# Mutations at the interface of a nanobody with FliT

## The starting complex

The target is the flagellar protein FliT from Enterobacter: MADKLTRQIALMLQSNERLQQLADEEAWEYFNEEVAAYARGMQALCEFNLSPLAEDVRAQLAQLLAQDERLRQRMSVRLGHLSNNISALLKSNASAQAYHTV

The starting binder is a 123-residue nanobody: QVQLQESGGGLVQAGGSLRLSCAASGRTSSIDIMGWFRQAPGKEREFVTAIFVRLGLANYADSVKGRFTISRDNAKNTAYLQMNSLKPEDTAVYYCAGLRLNLRNPTGTFDYWGQGTQVTVSS

Here is the predicted structure of the unmutated complex.
Amino acid sequence: MADKLTRQIALMLQSNERLQQLADEEAWEYFNEEVAAYARGMQALCEFNLSPLAEDVRAQLAQLLAQDERLRQRMSVRLGHLSNNISALLKSNASAQAYHTV
Amino acid sequence: QVQLQESGGGLVQAGGSLRLSCAASGRTSSIDIMGWFRQAPGKEREFVTAIFVRLGLANYADSVKGRFTISRDNAKNTAYLQMNSLKPEDTAVYYCAGLRLNLRNPTGTFDYWGQGTQVTVSS
Repeated sequence: MADKLTRQIALMLQSNERLQQLADEEAWEYFNEEVAAYARGMQALCEFNLSPLAEDVRAQLAQLLAQDERLRQRMSVRLGHLSNNISALLKSNASAQAYHTV
Repeated sequence: QVQLQESGGGLVQAGGSLRLSCAASGRTSSIDIMGWFRQAPGKEREFVTAIFVRLGLANYADSVKGRFTISRDNAKNTAYLQMNSLKPEDTAVYYCAGLRLNLRNPTGTFDYWGQGTQVTVSS
């Protein structure tokens, strides 16, 4: 059971790093394809028991949430660059949910 | 440095509803997960639900799925527990709890705890 959560976190960290690389390369078509699977994997975290968490699992989850925050900030910056008008406000309102296509 | 205060407990008939609130104060910006636990007389404290504060994703114990809903108001630093279709076995002291993942906690459980609020469900 703890092995499943640890494995899920590791997969999500790997996916996040790939998305960061795709963003660095401005490979947005591939980014948008992978971000959907990433979002589903993040949502699956709510299927695991969160108490107790072993100390190493706490650290891995903290790392994942920090990397997720950075990724979401990069996506927000990109959306700002793509749109300078009411569409950006509407998309920002719709993207109050965790993830969206950039 | 973080204080949690529960409210909204009380006596209710089976089938009824209650809404618990957990107000957080102090240095609350680093709380990653907020949750609810409960402890019935003579039993160990058990997990009820938790929410990832920034993601808005919630996890529920099987015994409360479909009946309980956790939510939060980040502007007020308050978590809520809506309890519907209450049963006598839901009778317990309900504790609000907070988890800061960057803190070291060898117990593995949540880091901050309220004093609890009593919920009593009569048949």

All structures are computed, and each effect on binding is inferred from how the modelled interface scores rather than from experiment. Residues are numbered sequentially along each chain, without an antibody numbering scheme. Target residues carry the prefix FliT, and all others belong to the nanobody.

The nanobody sits across two helical segments and the loop between them. In CDR2, Phe52 rests on a hydrophobic patch formed by FliT Leu45, Leu50 and Leu65, Arg54 forms a salt bridge with FliT Glu69, and Asn59 hydrogen-bonds to the target backbone. CDR3 gathers around FliT Arg58, offering it backbone hydrogen bonds, the Leu101 side chain and a salt bridge from Asp111. Ile33 of CDR1 and Phe37 of the framework touch the target loop. Each mutant is made from the current lead, the best design so far, and compared with it.

## Around FliT Cys46, Ser51 and Arg58

Phe110→Tyr in CDR3 is predicted to improve binding, and the mutant becomes the current lead. Both rings lie against FliT Ser51. Phe52 and Leu57 gain contact with FliT Cys46, while Phe37 leaves FliT Ser51. A hydroxyl may suit this polar loop residue, although no new hydrogen bond appears.

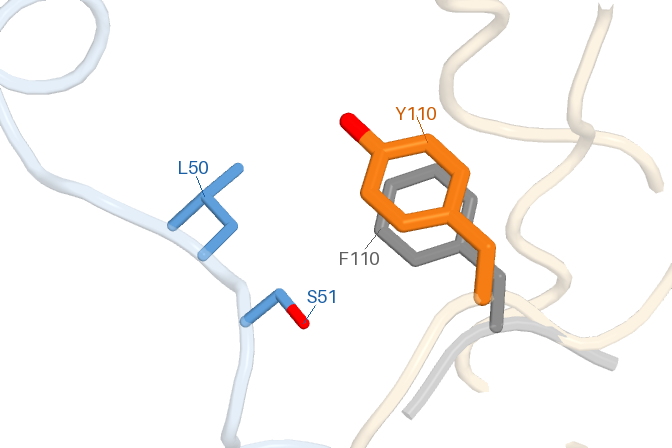
Phe110→Tyr beside FliT Leu50 and Ser51, with the old side chain in gray, the new one in orange and target residues in blue. In every panel, a dashed line is a polar contact in that particular model; only those that persist from model to model count as bonds in the text.

Asn59→Met, Leu101→Lys and Gly108→Tyr together give a much poorer predicted binder, with no reliable placement on the target. In the lead, Asn59 hydrogen-bonds to the FliT Cys46 backbone, Leu101 nestles among FliT Arg58, Leu61, Ala62 and Leu65, and Gly108 pairs backbone to backbone with FliT Leu53. Lysine seems ill suited to a largely nonpolar site beside an arginine, but the three effects cannot be separated.

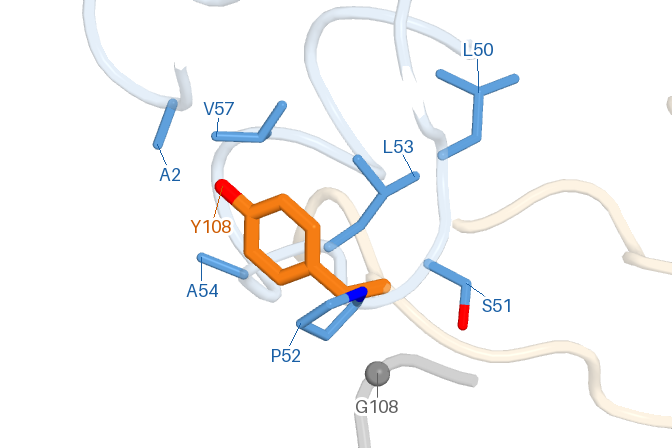
Gly108→Tyr, laid onto the lead's pose, near FliT Ser51, Pro52 and Leu53.

With Leu103→Phe, predicted binding is weaker. Position 103 reaches FliT Arg58 through a backbone hydrogen bond, which survives the mutation. The ring adds no packing against the target, and the contacts leave the decline unexplained.

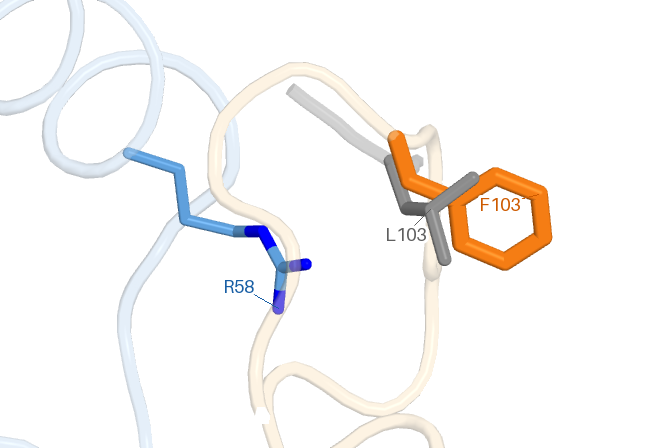
Leu103→Phe next to FliT Arg58.

The Asn59→Trp mutant underperforms in silico. The indole lies against FliT Cys46 and Leu50, and Leu55 picks up FliT Leu65, but the hydrogen bond to the FliT Cys46 backbone disappears. The added nonpolar contact apparently does not compensate for losing a small amide that fits against exposed backbone.

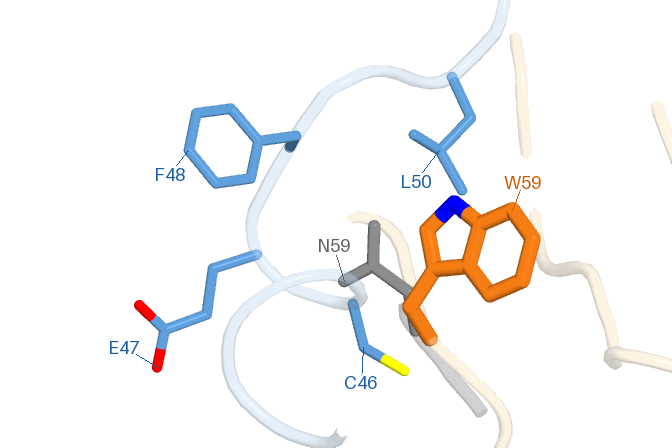
Asn59→Trp among FliT Cys46, Glu47, Phe48 and Leu50.

## CDR3 beside FliT Arg58

Leu99→Ile leaves predicted binding essentially unchanged and is not kept. Either isomer only grazes FliT Leu50, Leu53 and Arg58. Elsewhere, Phe52 and Leu57 leave FliT Cys46, while Phe37, Phe52 and Leu55 gain contact with FliT Ser51, Leu61 and Met42, respectively. These shifts seem to cancel.

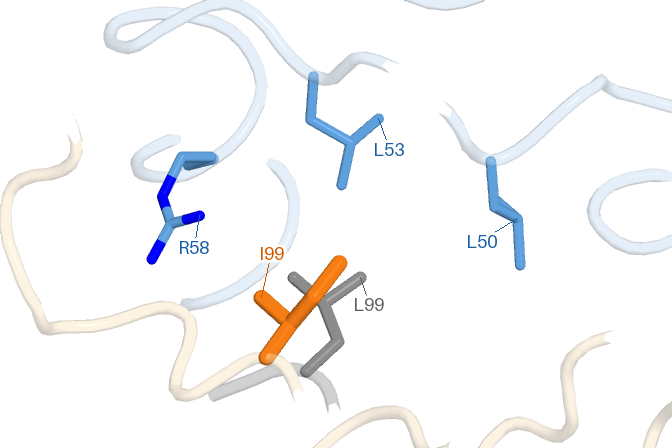
Leu99→Ile near FliT Leu50, Leu53 and Arg58.

Combining Leu103→Pro, Gly108→Phe and Asp111→Phe is predicted to impair binding severely, and the complex cannot be modelled with confidence. The original residues supply backbone hydrogen bonds to FliT Arg58 and Leu53 and the salt bridge to FliT Arg58. Phenylalanine cannot replace the charge of Asp111, and proline restricts the backbone, so several polar links are plausibly disturbed at once.

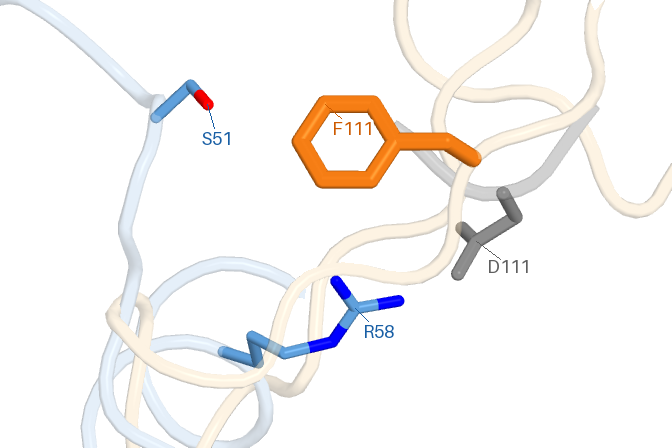
Asp111→Phe, placed on the lead's pose, with FliT Ser51 and Arg58.

Leu103→Ile is superior by the score and joins Tyr110 in the current lead. The backbone hydrogen bond to FliT Arg58 persists, just as it does with phenylalanine. The side chain may influence how CDR3 settles, but the contacts do not show why isoleucine is preferred.

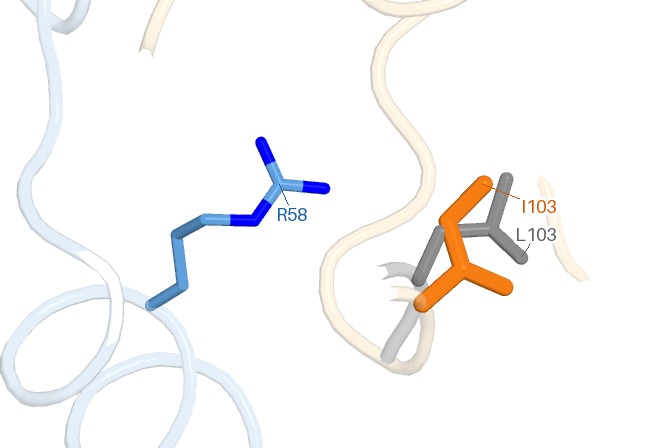
Leu103→Ile next to FliT Arg58.

For Asn59→Thr with Leu101→Lys and Ile103→Phe, predicted binding is far weaker and no dependable binding mode emerges. In the current lead, Asn59 touches FliT Cys46 and Glu47 and hydrogen-bonds to the latter's backbone, which the shorter threonine may not reach. Lysine again replaces the leucine between FliT Arg58 and Leu65, and phenylalanine at 103 is already unfavorable alone. Any of these could contribute.

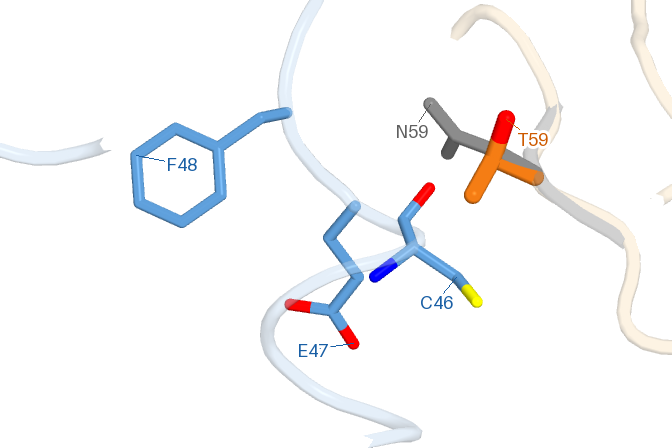
Asn59→Thr, superimposed on the lead's pose, beside FliT Cys46, Glu47 and Phe48.

## The hydrophobic patch and its rim

Leu55→Pro in CDR2 is inferior by the score. Proline keeps the contact with FliT Arg72, and Phe52 and Leu57 gain FliT Leu61 and Met42, respectively. However, Asn59 loses its hold on FliT Glu47, and Ile103 its hydrogen bond to FliT Arg58. In this sequence context, the stiffer loop may shift the binder at the expense of polar contacts.

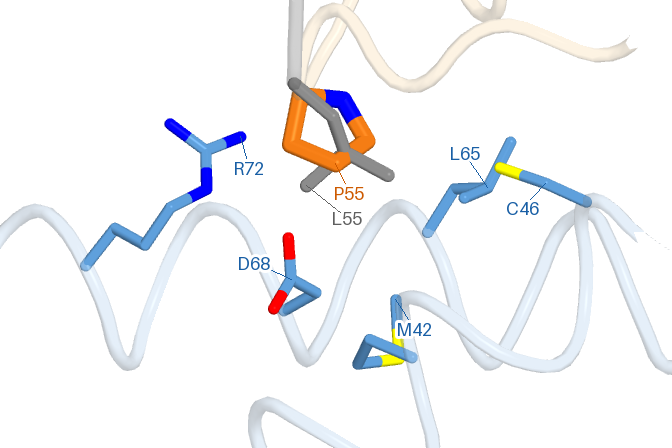
Leu55→Pro with FliT Met42, Leu65, Asp68 and Arg72.

A mutant carrying Phe52→Gln, Leu101→Phe and Asn102→Phe underperforms badly in silico, leaving its position on FliT uncertain. In the lead, Phe52 covers FliT Cys46, Leu50 and Leu65, Leu101 fills the adjoining site, and Asn102 only skims FliT Ala62. Glutamine would put a polar group on the hydrophobic patch, while the new rings might crowd the helix. Neither explanation is tested separately.

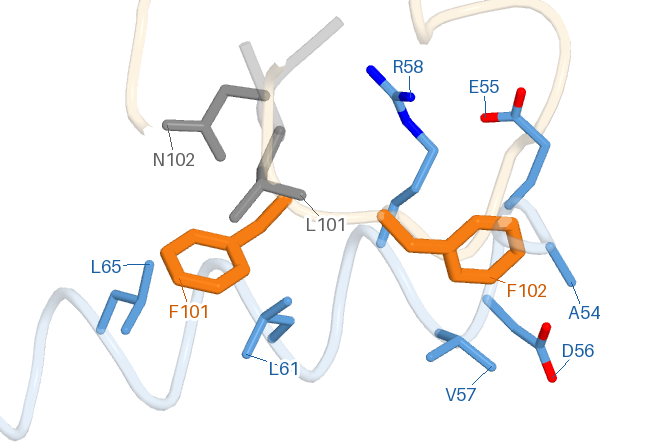
Leu101→Phe and Asn102→Phe, laid onto the lead's pose, near FliT Arg58, Leu61 and Leu65.

## CDR3 facing FliT Ser51 to Glu55

Ile103→Leu, Arg104→Pro and Thr109→Asp jointly weaken predicted binding by a wide margin, and no trustworthy complex results. The first undoes a favorable mutation, the second constrains the backbone where Arg104 brushes FliT Glu55, and the third replaces the hydroxyl-bearing residue that hydrogen-bonds to FliT Ser51. An altered CDR3 shape is a possible cause.

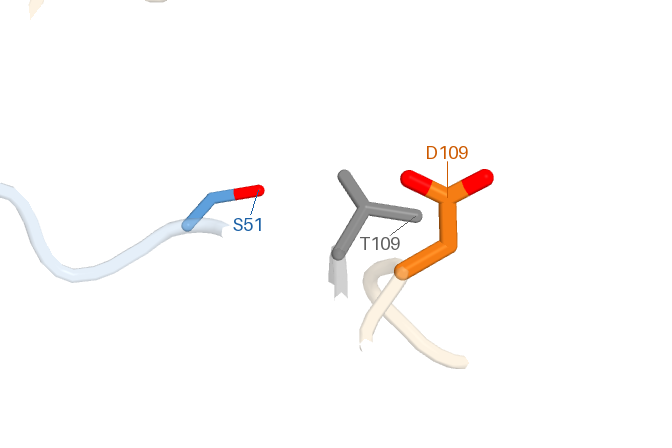
Thr109→Asp beside FliT Ser51.

Pro106→Gly makes a much poorer predicted binder. Proline has only marginal contact with FliT Glu55, and glycine with FliT Arg58. The losses lie in CDR2, where Leu57 leaves FliT Cys46 and Asn59 leaves FliT Glu47, although Leu55 gains FliT Leu65. This suggests that the rigid proline shapes CDR3 and thereby helps seat the whole nanobody.

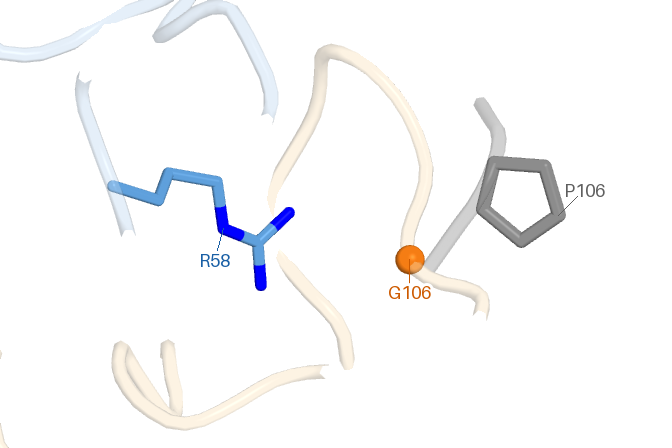
Pro106→Gly near FliT Arg58, with the earlier binder laid onto the new pose.

Thr107→Ile is predicted to impair binding sharply, to the point that the binder has no well-defined placement. Threonine scarcely reaches FliT Pro52, so direct contacts do not account for this. Both residues are β-branched, and the missing hydroxyl or the added bulk may disturb the loop's own structure.

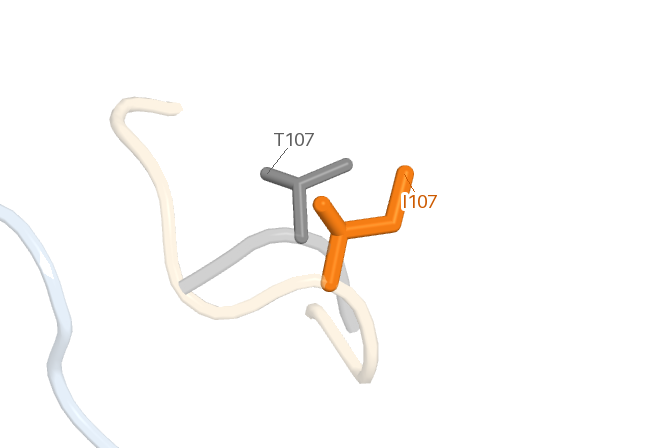
Thr107→Ile, with no target residue close enough to be drawn.

Predicted binding is weaker for Arg104→Gly. Both residues sit at the fringe of FliT Glu55, with no salt bridge to lose. Glycine could loosen the loop or remove a longer-range attraction to the glutamate, though the contacts establish neither.

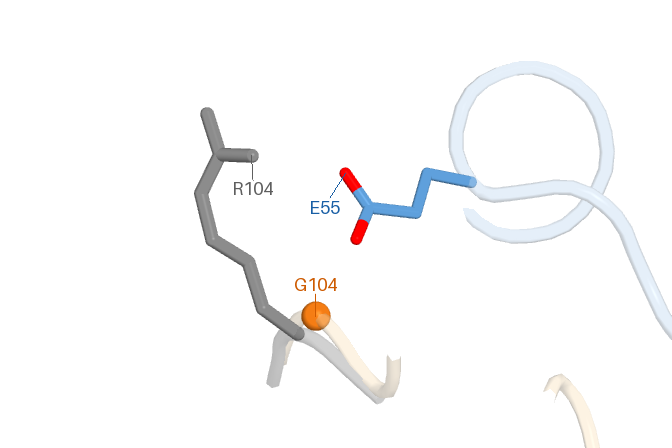
Arg104→Gly near FliT Glu55.

## CDR2 and CDR3 across the helices

The combination of Phe52→Leu, Leu55→Ile and Leu101→Tyr is far inferior by the score and yields no convincing docked structure. It alters the residues that meet FliT Leu50, Leu65 and Arg72. Leucine may cover less of the patch than Phe52, and tyrosine may be too large for the site at FliT Leu61 and Ala62. Retaining broadly hydrophobic side chains appears insufficient here.

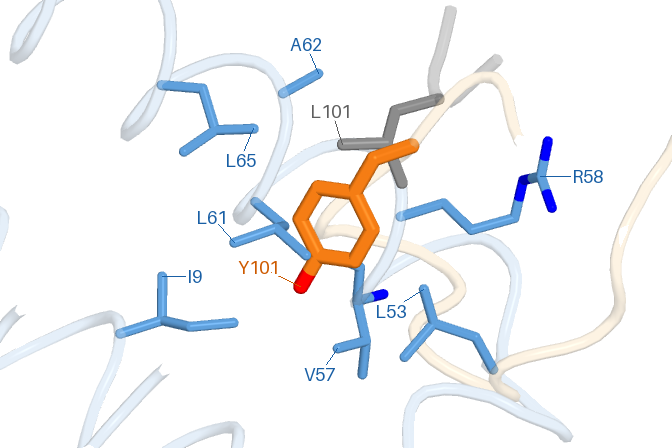
Leu101→Tyr, placed on the lead's pose, among FliT Arg58, Leu61, Ala62 and Leu65.

Leu55→Pro, Leu99→Ile and Arg100→Asp together outperform the lead by a large margin in silico, and all three are carried forward. Their own contacts are unchanged: position 55 rests on FliT Arg72, position 99 grazes FliT Leu50 and Arg58, and the backbone at 100 hydrogen-bonds to FliT Arg58. Elsewhere, Phe52 gains FliT Leu45, Leu57 trades FliT Gln43 for Met42, and the Ala58 backbone bonds to FliT Gln43. Asn59 loses its hydrogen bond, and Leu101 leaves FliT Leu65.

Replacing a positive charge with a negative one near FliT Arg58 is an appealing explanation, since Pro55 alone is unfavorable and Ile99 alone is neutral in an earlier lead. However, Asp100 is never tested singly and shows no salt bridge, so the gain belongs to the combination.

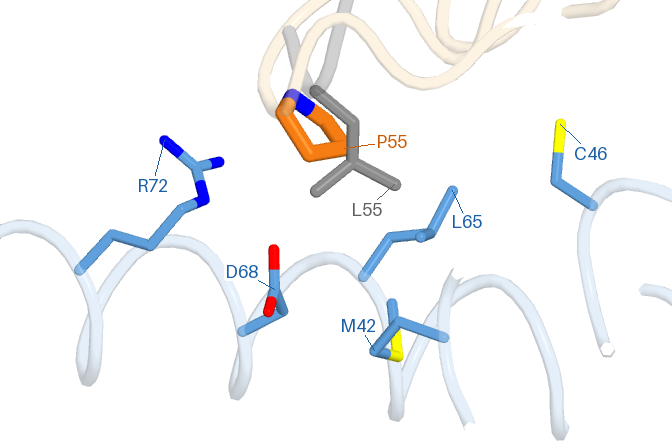
Leu55→Pro with FliT Met42, Cys46, Leu65 and Arg72.

Ile103→Arg is about level by the score, and isoleucine stays. The backbone hydrogen bond to FliT Arg58 is retained. Tolerance of a long, charged residue suggests that this side chain is exposed and that neither hydrophobicity nor branching is required.

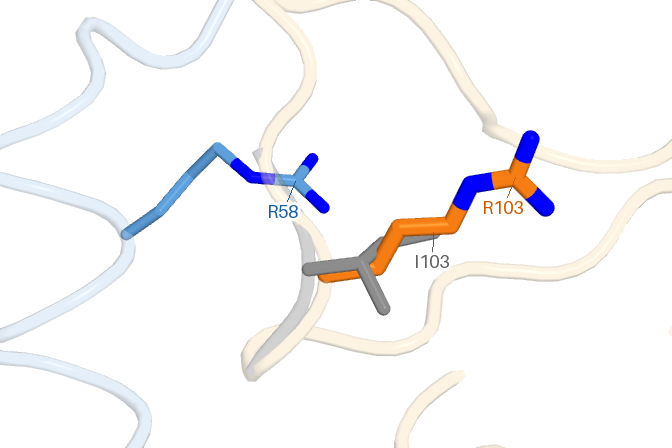
Ile103→Arg next to FliT Arg58.

With Leu57→Phe, predicted binding is much weaker. Leucine fits against FliT Met42 and Cys46, whereas the ring lies on FliT Met42 and Gln43, and the neighboring Ala58 loses its hydrogen bond to FliT Gln43. Phe52 gains FliT Leu61 and Asn59 bonds to the FliT Cys46 backbone, yet the mutant still falls well short. The ring is probably too bulky for this stretch of helix.

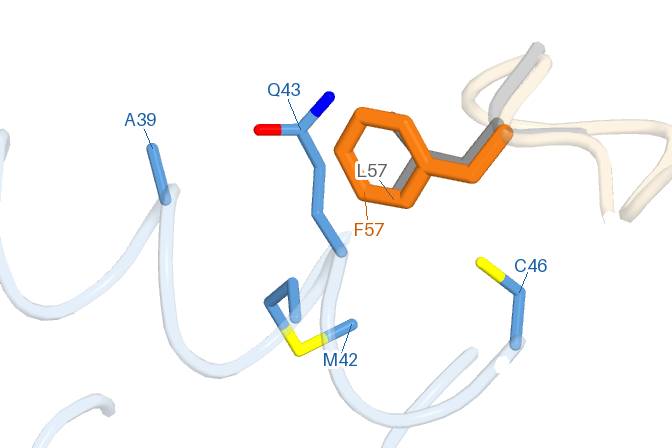
Leu57→Phe beside FliT Ala39, Met42, Gln43 and Cys46.

Gly108→Arg makes little difference to predicted binding and is not adopted. The backbone pairing with FliT Leu53 is lost, and the arginine only approaches FliT Arg58. Ile103 also loses its hydrogen bond, and Phe52 leaves FliT Leu45 and Leu50. New packing of Pro106 on FliT Glu55 and Arg58, and of Thr109 on FliT Leu50, seems to compensate, so glycine is not indispensable.

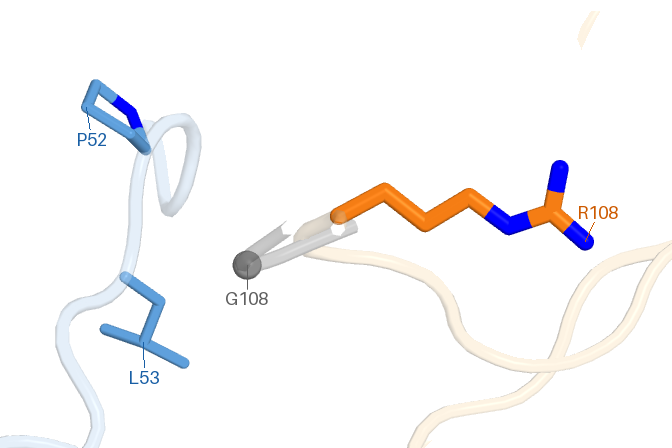
Gly108→Arg near FliT Pro52 and Leu53.

## The resulting complex

The best design overall carries Leu55→Pro, Leu99→Ile, Arg100→Asp, Leu103→Ile and Phe110→Tyr. It is a far better predicted binder than the starting nanobody, and its interface is modelled with confidence.

Its sequence is: QVQLQESGGGLVQAGGSLRLSCAASGRTSSIDIMGWFRQAPGKEREFVTAIFVRPGLANYADSVKGRFTISRDNAKNTAYLQMNSLKPEDTAVYYCAGIDLNIRNPTGTYDYWGQGTQVTVSS

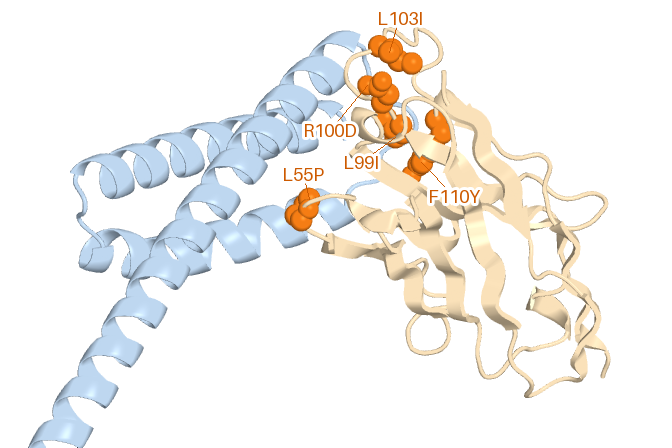
The whole final complex, with FliT in pale blue, the nanobody in pale orange and side chains that differ from the start as orange spheres.

## What FliT asks of a binder

The predictions favor a closely fitted hydrophobic center. Phe52 covers FliT Leu45, Cys46, Leu50 and Leu65, and Leu101 lies against FliT Arg58, Leu61 and Ala62. Every mutant that alters either position fares badly, though always with other mutations present. At the edge, leucine suits position 57 and asparagine position 59, and the larger aromatics tried there are disfavored.

Around this center, the favored design complements the target's charges, with Arg54 facing FliT Glu69 and Asp111 facing FliT Arg58. Asp100 is favored as part of a set with Pro55 and Ile99. Tyrosine is preferred to phenylalanine at 110, against FliT Ser51.

Backbone hydrogen bonds complete the interface, linking Ala58 to FliT Gln43, Asp100 and Ile103 to FliT Arg58, Asn105 to FliT Glu55, and Gly108 to FliT Leu53. Position 103 accepts isoleucine or arginine, while phenylalanine is best avoided. The predictions also favor keeping Arg104, and especially Pro106 and Thr107, which hardly touch FliT but may hold CDR3 in the shape that this surface needs.